A tyrosine sits at the heart of this site on human C11orf68 (UPF0696 protein), between a helix bearing alanines and methionines and a more polar one bearing glutamines and a glutamate. The design facing it is a 97-residue helical minibinder. All structures and binding effects here are computed, so experiments could tell a different story.

Target: EDGFTAEHLAAEAMAADMDPWLVFDARTTPATELDAWLAKYPPSQVTRYGDPGSPNSEPVGWIAVYGQGYSPNSGDVQGLQAAWEALQTSGRPITPGTLRQLAITHHVLSGKWLMHLAPGFKLDHAWAGIARAVVEGQLQVAKVSPRAKEGGRQVICVYTDDFTDRLGVLEADSAIRAAGIKCLLTYKPDVYTYLGIYRANRWHLCPTLYESRFQLGGSARGSRVLDRANNVELT

Starting binder: DPEEVEELIEKLIELIRRALERARRLAEEGRVDEAKWLLSKARSIASSYAELTGDPELVREVMREAVEILREIAEKTGDPKAEEALKLAEEALKSVE

Predicted structure:
């Protein structure tokens, strides 16, 4: 069951990256149109391949919302990949610090909070809250997977522009919680994805940098965040 | 399960082929940054294959194809971004051959 699950999910995500996306772009679309767009394209009803009865007749890889301040910048991914090949043949130890330094050197600093939800009202409600937070400027960019035929969980990705900026990552977590999200969140830097490093890898690296758990009570944050690399609670 | 492994491998190879084809098409249109993005995806997928199978040769094949695509862009357009990308791709390939 666990043997190739991460690899299958990665392959499906890559296929989705190459198919068309449904995008609400706040840089070119008035915020007043957001509610109608959300009603037209709820992620629990947008199908991956355009099934009969769905709002889309064509394949959809991702449903995305871009905020007013969204500025795409992947960094020097080619240089990152080249340096990674050289490092693998150098004989030097490969550690989380190694990946962090590669990411800094090549300016591949983006990362994302991830949440997994079953199709239905809960998913659509969570997505609507995230999309509103993006358009209102509390978050920069988010995407959600469409519904697959198998009916498995869908993923919402909420991006941040610099995983080394801990405060910025924690602010994104807080904005997600303010939108009413109570599920487990995990944070993964994009550097791992660009290098093809998933959970099962020969260096025993953990691509999950942070975990966020909803916290009841008087906490202003609404969550406990654990730094997985150092096993330290940040909140 | 050997049949699930074989299906995954075939899927990874097909995704690489699609990414390379699309990158070449974008190269023909002069869309260098998008072509580079897809080449990076193809290489990322090939790395996953190498981890799965223990065989790095597909990564090298993808790197060779990337050099060819980038050379075509650089020759056709003279775009400094394409020339820089080609130089980096050639150096990376040389380091693993």
């Amino acid at each position: 069951e666990d043997g190739f699950t991460a690899e299958h999910l990665a392959a499906e995500a890559m296929a989705a990256d190459m198919d068309p996306w449904l995008v609400f772009d706040a840089r070119t679309t008035p915020a007043t149109e957001l509610d109608a767009w959300l009603a037209k394209y709820p992620p629990s009803q947008v199908t991956r391949y355009g099934d009969p009865g769905s709002p889309n007749s064509e394949p959809v890889g991702w449903i995305a919302v871009y905020g007013q301040g969204y500025s795409p910048n992947s960094g020097d991914v080619q240089g990152l990949q080249a340096a990674w090949e050289a490092l693998q043949t150098s004989g030097r130890p490969i550690t989380p610090g190694t990946l962090r330094q590669l990411a800094i050197t090549h300016h591949v600093l983006s990362g994302k909070w991830l949440m997994h939800l079953a199709p239905g009202f809960k998913l659509d409600h969570a997505w609507a809250g995230i999309a509103r937070a993006v358009v209102e400027g509390q978050l920069q960019v988010a995407k959600v997977s469409p519904r697959a035929k198998e009916g498995g969980r869908q993923v919402i990705c909420v991006y941040t522009d610099d995983f080394t900026d801990r405060l910025g990552v924690l602010e994104a977590d807080s904005a997600i919680r303010a939108a009413g999200i109570k599920c487990l969140l995990t944070y993964k830097p994009d550097v791992y994805t660009y290098l093809g490093i998933y959970r099962a890898n020969r260096w025993h690296l953990c691509p999950t940098l942070y975990e966020s758990r909803f916290q009841l009570g008087g906490s202003a944050r609404g969550s406990r965040v654990l730094d997985r690399a150092n096993n330290v609670e940040l909140t | 399960d050997p049949e699930e492994v074989e299906e995954l491998i075939e899927k990874l190879i097909e995704l690489i082929r699609r990414a390379l084809e699309r990158a070449r098409r974008l190269a023909e249109e002069g869309r260098v940054d998008e072509a580079k993005w897809l080449l990076s995806k193809a290489r990322s997928i090939a790395s996953s294959y190498a981890e799965l199978t223990g065989d790095p040769e597909l990564v090298r094949e993808v790197m060779r194809e990337a050099v060819e695509i980038l050379r075509e862009i650089a020759e056709k357009t003279g775009d400094p971004k394409a020339e820089e990308a080609l130089k980096l791709a050639e150096e990376a390939l040389k380091s693993v051959e």

Each mutant is built on the template, meaning the best design so far.

## Mutant 1: A85R

Binder A85, in helix 4, hydrogen-bonds through its backbone to target Q78. Predicted binding after A85R is weaker, so the edit is dropped. The arginine forms a salt bridge with target D76, but binder E51 loses its bridge to target R202, which may outweigh the gain.

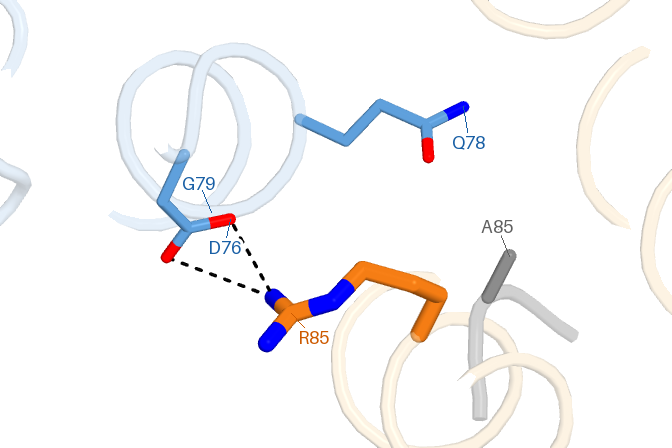
A85R beside target D76, Q78 and G79, with the old side chain gray, the new one orange and target residues blue. Throughout, dashed lines are the polar contacts of just the one model drawn; only those that persist from model to model count as bonds in the text.

## Mutant 2: L15W

Binder L15, in helix 1, rests on target A11 and A15. For binding to the target, L15W is predicted to be very harmful, and leucine stays. The mutant cannot be placed reliably on the target. A likely reason is that the close fit against two alanines leaves no room for an indole ring.

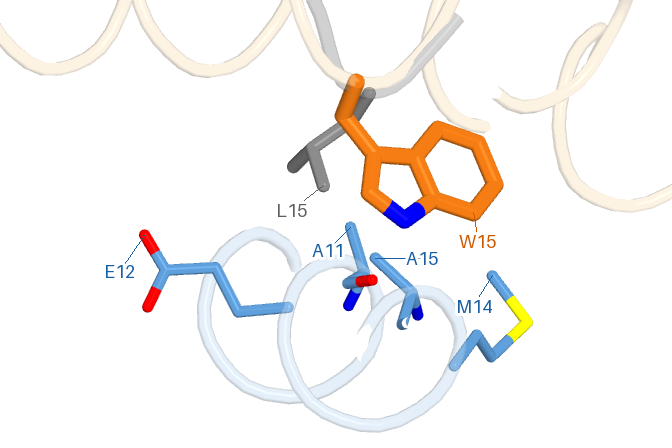
L15W near target A11, E12, M14 and A15, with the old binder laid onto the new pose.

## Mutant 3: V96I

Binder V96, in helix 4, lies against target E85. For the V96I variant, the computed affinity declines, so valine is kept. Isoleucine still touches E85. Elsewhere, binder A85 loses its hydrogen bond to target Q78 and binder R18 approaches the like-charged target R48, but nothing local explains the decline.

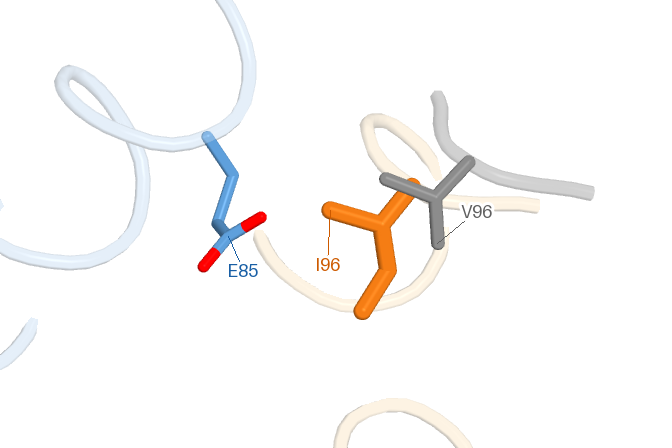
V96I next to target E85.

## Mutant 4: S48I+M63I

Binder S48, in helix 2, only grazes target G196 and Y198, while M63, in helix 3, has no lasting contact. With S48I+M63I in place, modelled binding is much stronger than for the template, and this mutant replaces it.

I48 packs against target E7 and Y198, while I63 still makes no consistent contact. A branched hydrocarbon probably fills space that serine left open, covering the aromatic ring and the glutamate's methylenes. The edits came together, though, so I63 may also contribute through the binder's own packing.

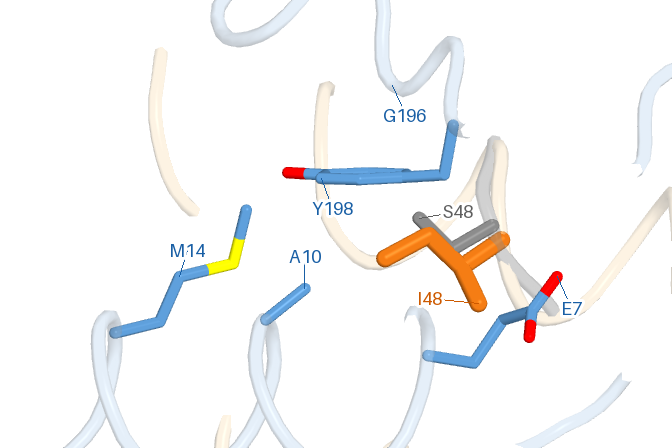
S48I among target E7, A10, M14, G196 and Y198.

## Mutant 5: V5K+S40I

Binder V5, in helix 1, touches target F4, and S40, in helix 2, makes a backbone hydrogen bond to target Q81. Binding after V5K+S40I is predicted to be much stronger, making this the new template.

K5 still lies against F4. I40 keeps the backbone bond and adds packing on target V77 and Q78, while binder S44 gains a hydrogen bond to Q81. Burying more nonpolar surface without losing the backbone bond is a plausible explanation, although neither edit is tested alone.

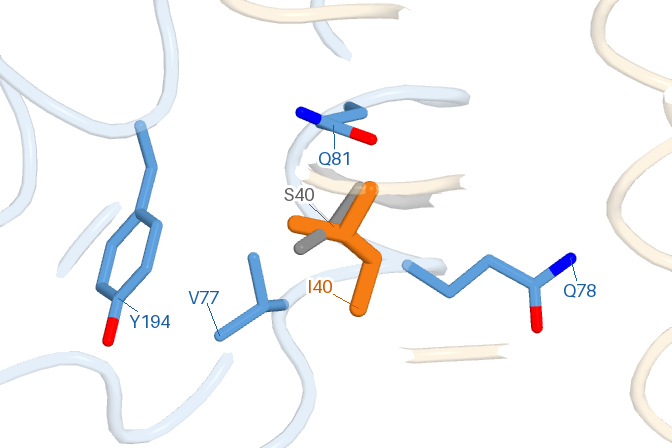
S40I with target V77, Q78, Q81 and Y194.

## Mutant 6: S47Y+L52M+I63M

In binder helix 2, S47 hydrogen-bonds to the backbone of target L195 and touches G196, and L52 rests on target F4. Binder I63 now contacts target E85. For predicted binding, S47Y+L52M+I63M is inconsequential, and the template stands.

Y47 spreads over target Q81, W84, E85 and L195, hydrogen-bonding to E85 and the Q81 backbone. M52 adds target E7, and M63 stays on E85. These gains may be offset as binder I40 leaves target Q78 and binder K41 leaves target M14 and M18.

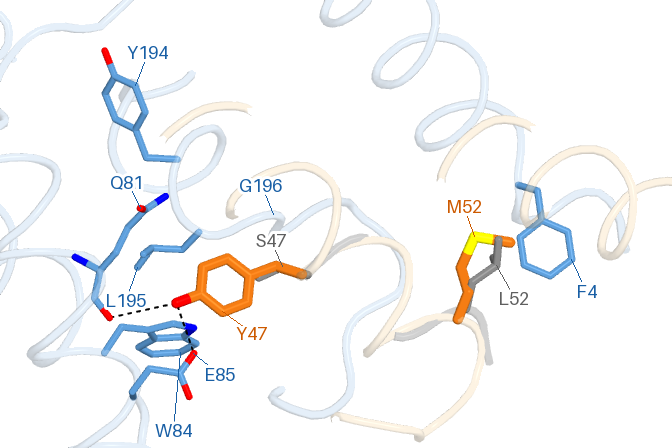
S47Y and L52M with target F4, Q81, W84, E85 and L195.

## Mutant 7: R43K+S44I+I63M

Binder R43, in helix 2, touches target Q81 and forms a salt bridge with E85, which binder I63 also contacts. Binder S44 sits against target M14 and Y194, the central tyrosine, hydrogen-bonding to Q81 and the Y194 backbone. For the R43K+S44I+I63M variant, the expected affinity holds steady, so the template is unchanged.

K43 preserves the bridge and M63 its contact. I44 keeps the packing but cannot make serine's side-chain hydrogen bonds, so the extra bulk seems to buy little.

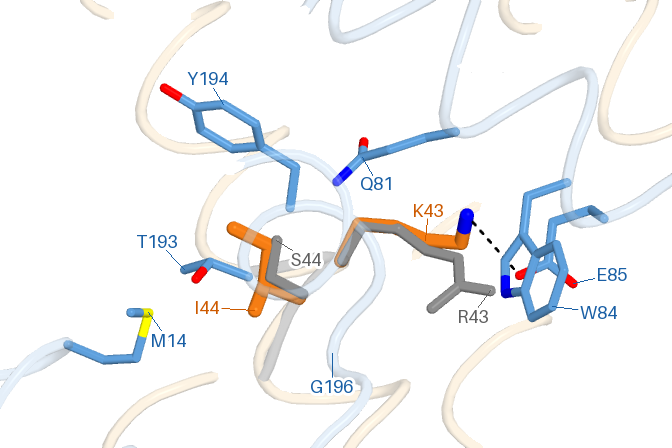
S44I and R43K near target M14, Q81, E85 and Y194.

## Mutant 8: L88H

Binder L88, in helix 4, covers target Q78 and G79. With L88H in place, computed binding is about the same as for the template, which is retained. Histidine keeps both contacts and hydrogen-bonds to target D76, but binder S44 loses its bonds to target Q81 and Y194, perhaps an even trade.

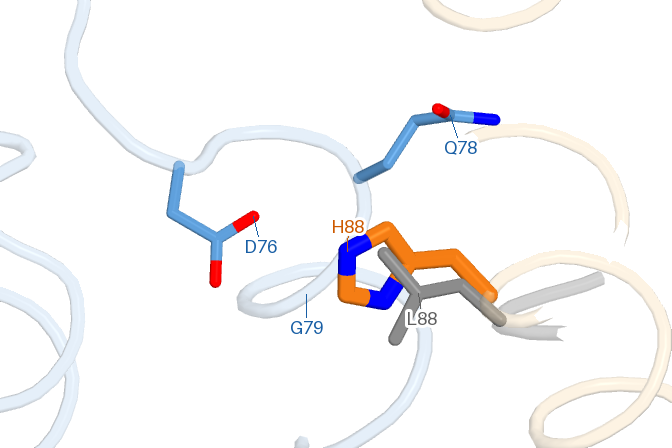
L88H beside target D76, Q78 and G79.

## Mutant 9: S44I+S47Y

Both binder serines hydrogen-bond to the target, S44 to Q81 and Y194, and S47 to L195. Modelled binding after S44I+S47Y is essentially the same, and neither edit is carried forward. Y47 again reaches target Q81, W84, E85 and L195, while I44 only packs against M14 and Y194. The lost serine bonds, and lost packing by binder K41, may cancel what the ring adds.

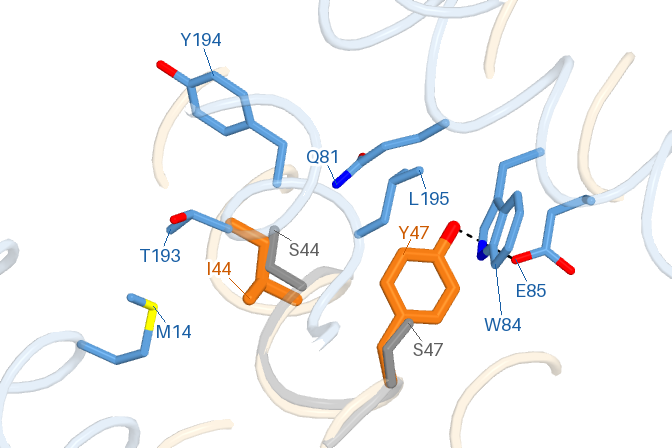
S44I and S47Y with target M14, Q81, W84, E85 and Y194.

## Mutant 10: R43K+S47Y+L52M

Binder R43 pairs with target E85, S47 meets target L195 and G196, and L52 touches target F4. For binding to the target, R43K+S47Y+L52M is predicted to be slightly beneficial, and the mutant becomes the template.

K43 keeps the salt bridge and also packs along E85. Y47 makes the contacts seen in mutant 6 and adds target Y194, while M52 spans target F4 and E7. This time binder I40 and K41 keep their packing, which may let the gains count. Mutant 6 differs at both 43 and 63, so lysine alone cannot be credited.

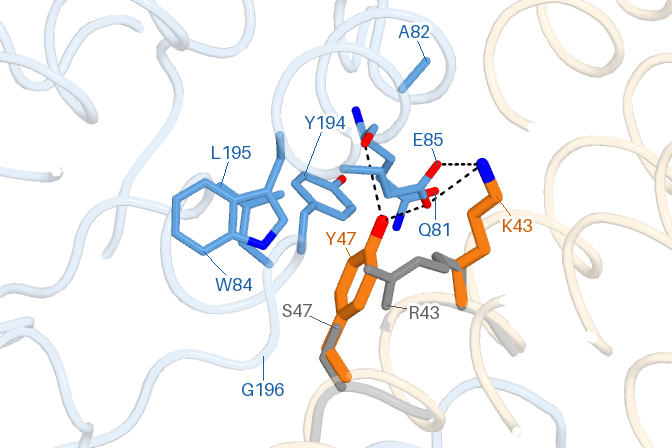
S47Y and R43K among target Q81, W84, E85, Y194 and L195.

## Mutant 11: K43R+S44I

Binder K43 lies along target Q81 and E85, and S44 still bonds to target Q81 and Y194. For the K43R+S44I variant, the predicted affinity declines slightly, so the template stays. Arginine retains the salt bridge but not the packing on E85, and isoleucine again gives up the hydrogen bonds. Either could account for the small loss.

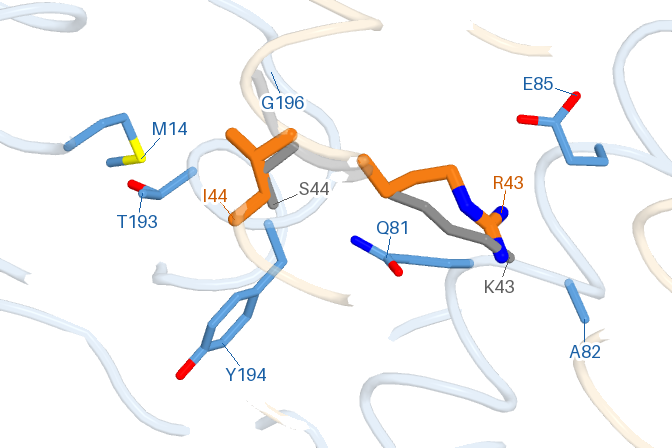
S44I and K43R near target M14, Q81, E85 and Y194.

## Mutant 12: K43L+S44I+I63M

Binder K43 pairs with target E85, I63 touches that same glutamate, and S44 links target Q81 and Y194. With K43L+S44I+I63M in place, binding is expected to be weaker than for the template, and the edits are discarded.

L43 touches only Q81, while I44 and M63 keep the packing at their positions. S44I and I63M were tolerated alongside lysine in mutant 7, albeit on an earlier template, so the missing salt bridge is the leading suspect.

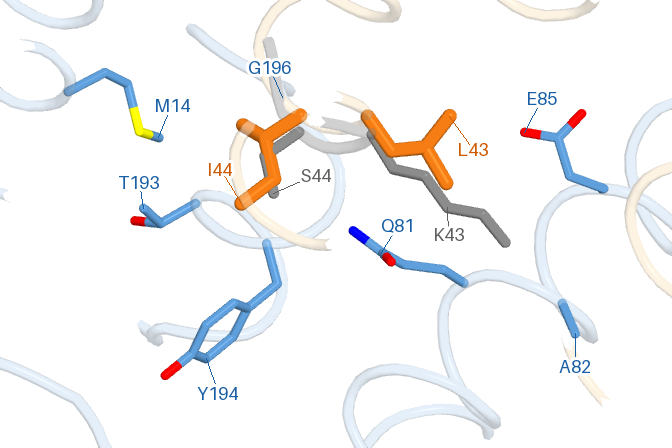
S44I and K43L with target M14, Q81, E85 and Y194.

## Mutant 13: K43M+S44I+I63M

The same binder residues change: K43 and I63 at target E85, and S44 at target Q81 and Y194. Computed binding after K43M+S44I+I63M is much weaker, leaving the template in place.

M43 hardly reaches Q81 or E85, while I44 and M63 pack as before. Only position 43 differs from mutant 12, suggesting that losing the Q81 packing on top of the charge deepens the penalty.

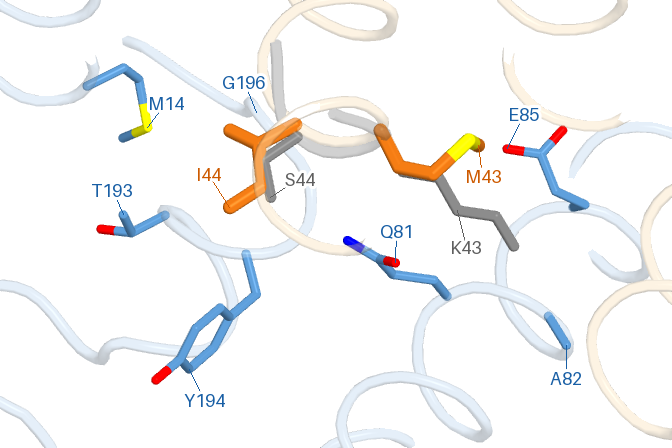
S44I and K43M beside target M14, Q81, E85 and Y194.

## Mutant 14: M52F

Binder M52 contacts target F4 and E7. For modelled binding, M52F makes little difference, and methionine is kept. Phenylalanine touches E7 but not F4, and binder K5 also loses contact with F4. This edge of the interface appears to tolerate different hydrophobic shapes.

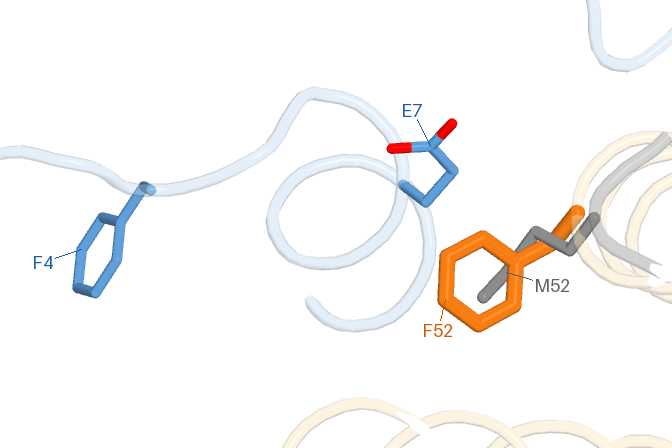
M52F next to target F4 and E7.

## What the target wants

The best design is mutant 10, carrying V5K+S40I+R43K+S47Y+S48I+L52M+M63I. It is predicted to bind much more strongly than the start, with a confidently modelled interface.

Final binder: DPEEKEELIEKLIELIRRALERARRLAEEGRVDEAKWLLIKAKSIAYIYAEMTGDPELVREVIREAVEILREIAEKTGDPKAEEALKLAEEALKSVE

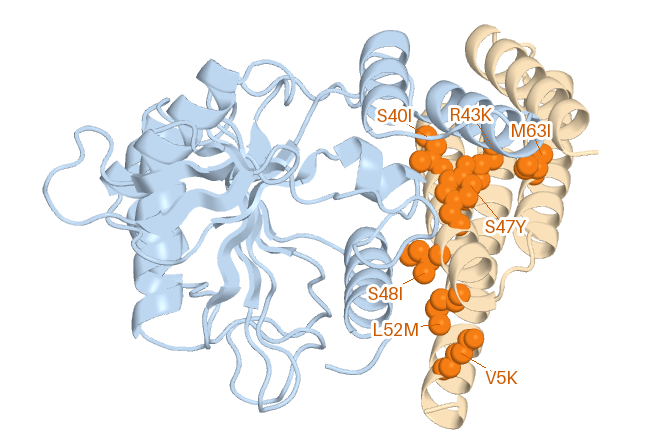
The final complex, with the target pale blue, the binder pale orange and side chains that differ from the start as orange spheres.

The predictions favor an interface carried by binder helix 2. Isoleucines at 40 and 48, each part of a large gain, cover target V77 and Y194 on one side and E7 and Y198 on the other. Between them, the favored residues are polar: lysine at 41 for target D17, a positive charge at 43 for target E85, and a small hydrogen-bonding side chain at 44 for target Q81 and Y194. Tyrosine at 47 makes broad contact but accompanies only a slight gain at best, and position 52 accepts several hydrophobic residues.

In helix 1, the predictions favor leucine over tryptophan at 15, against the target's alanines. They also argue against uncharged replacements at 43, and show no benefit from mutants with isoleucine at 44 or from reaching toward target D76 from helix 4. New contacts look most useful when the main existing ones survive.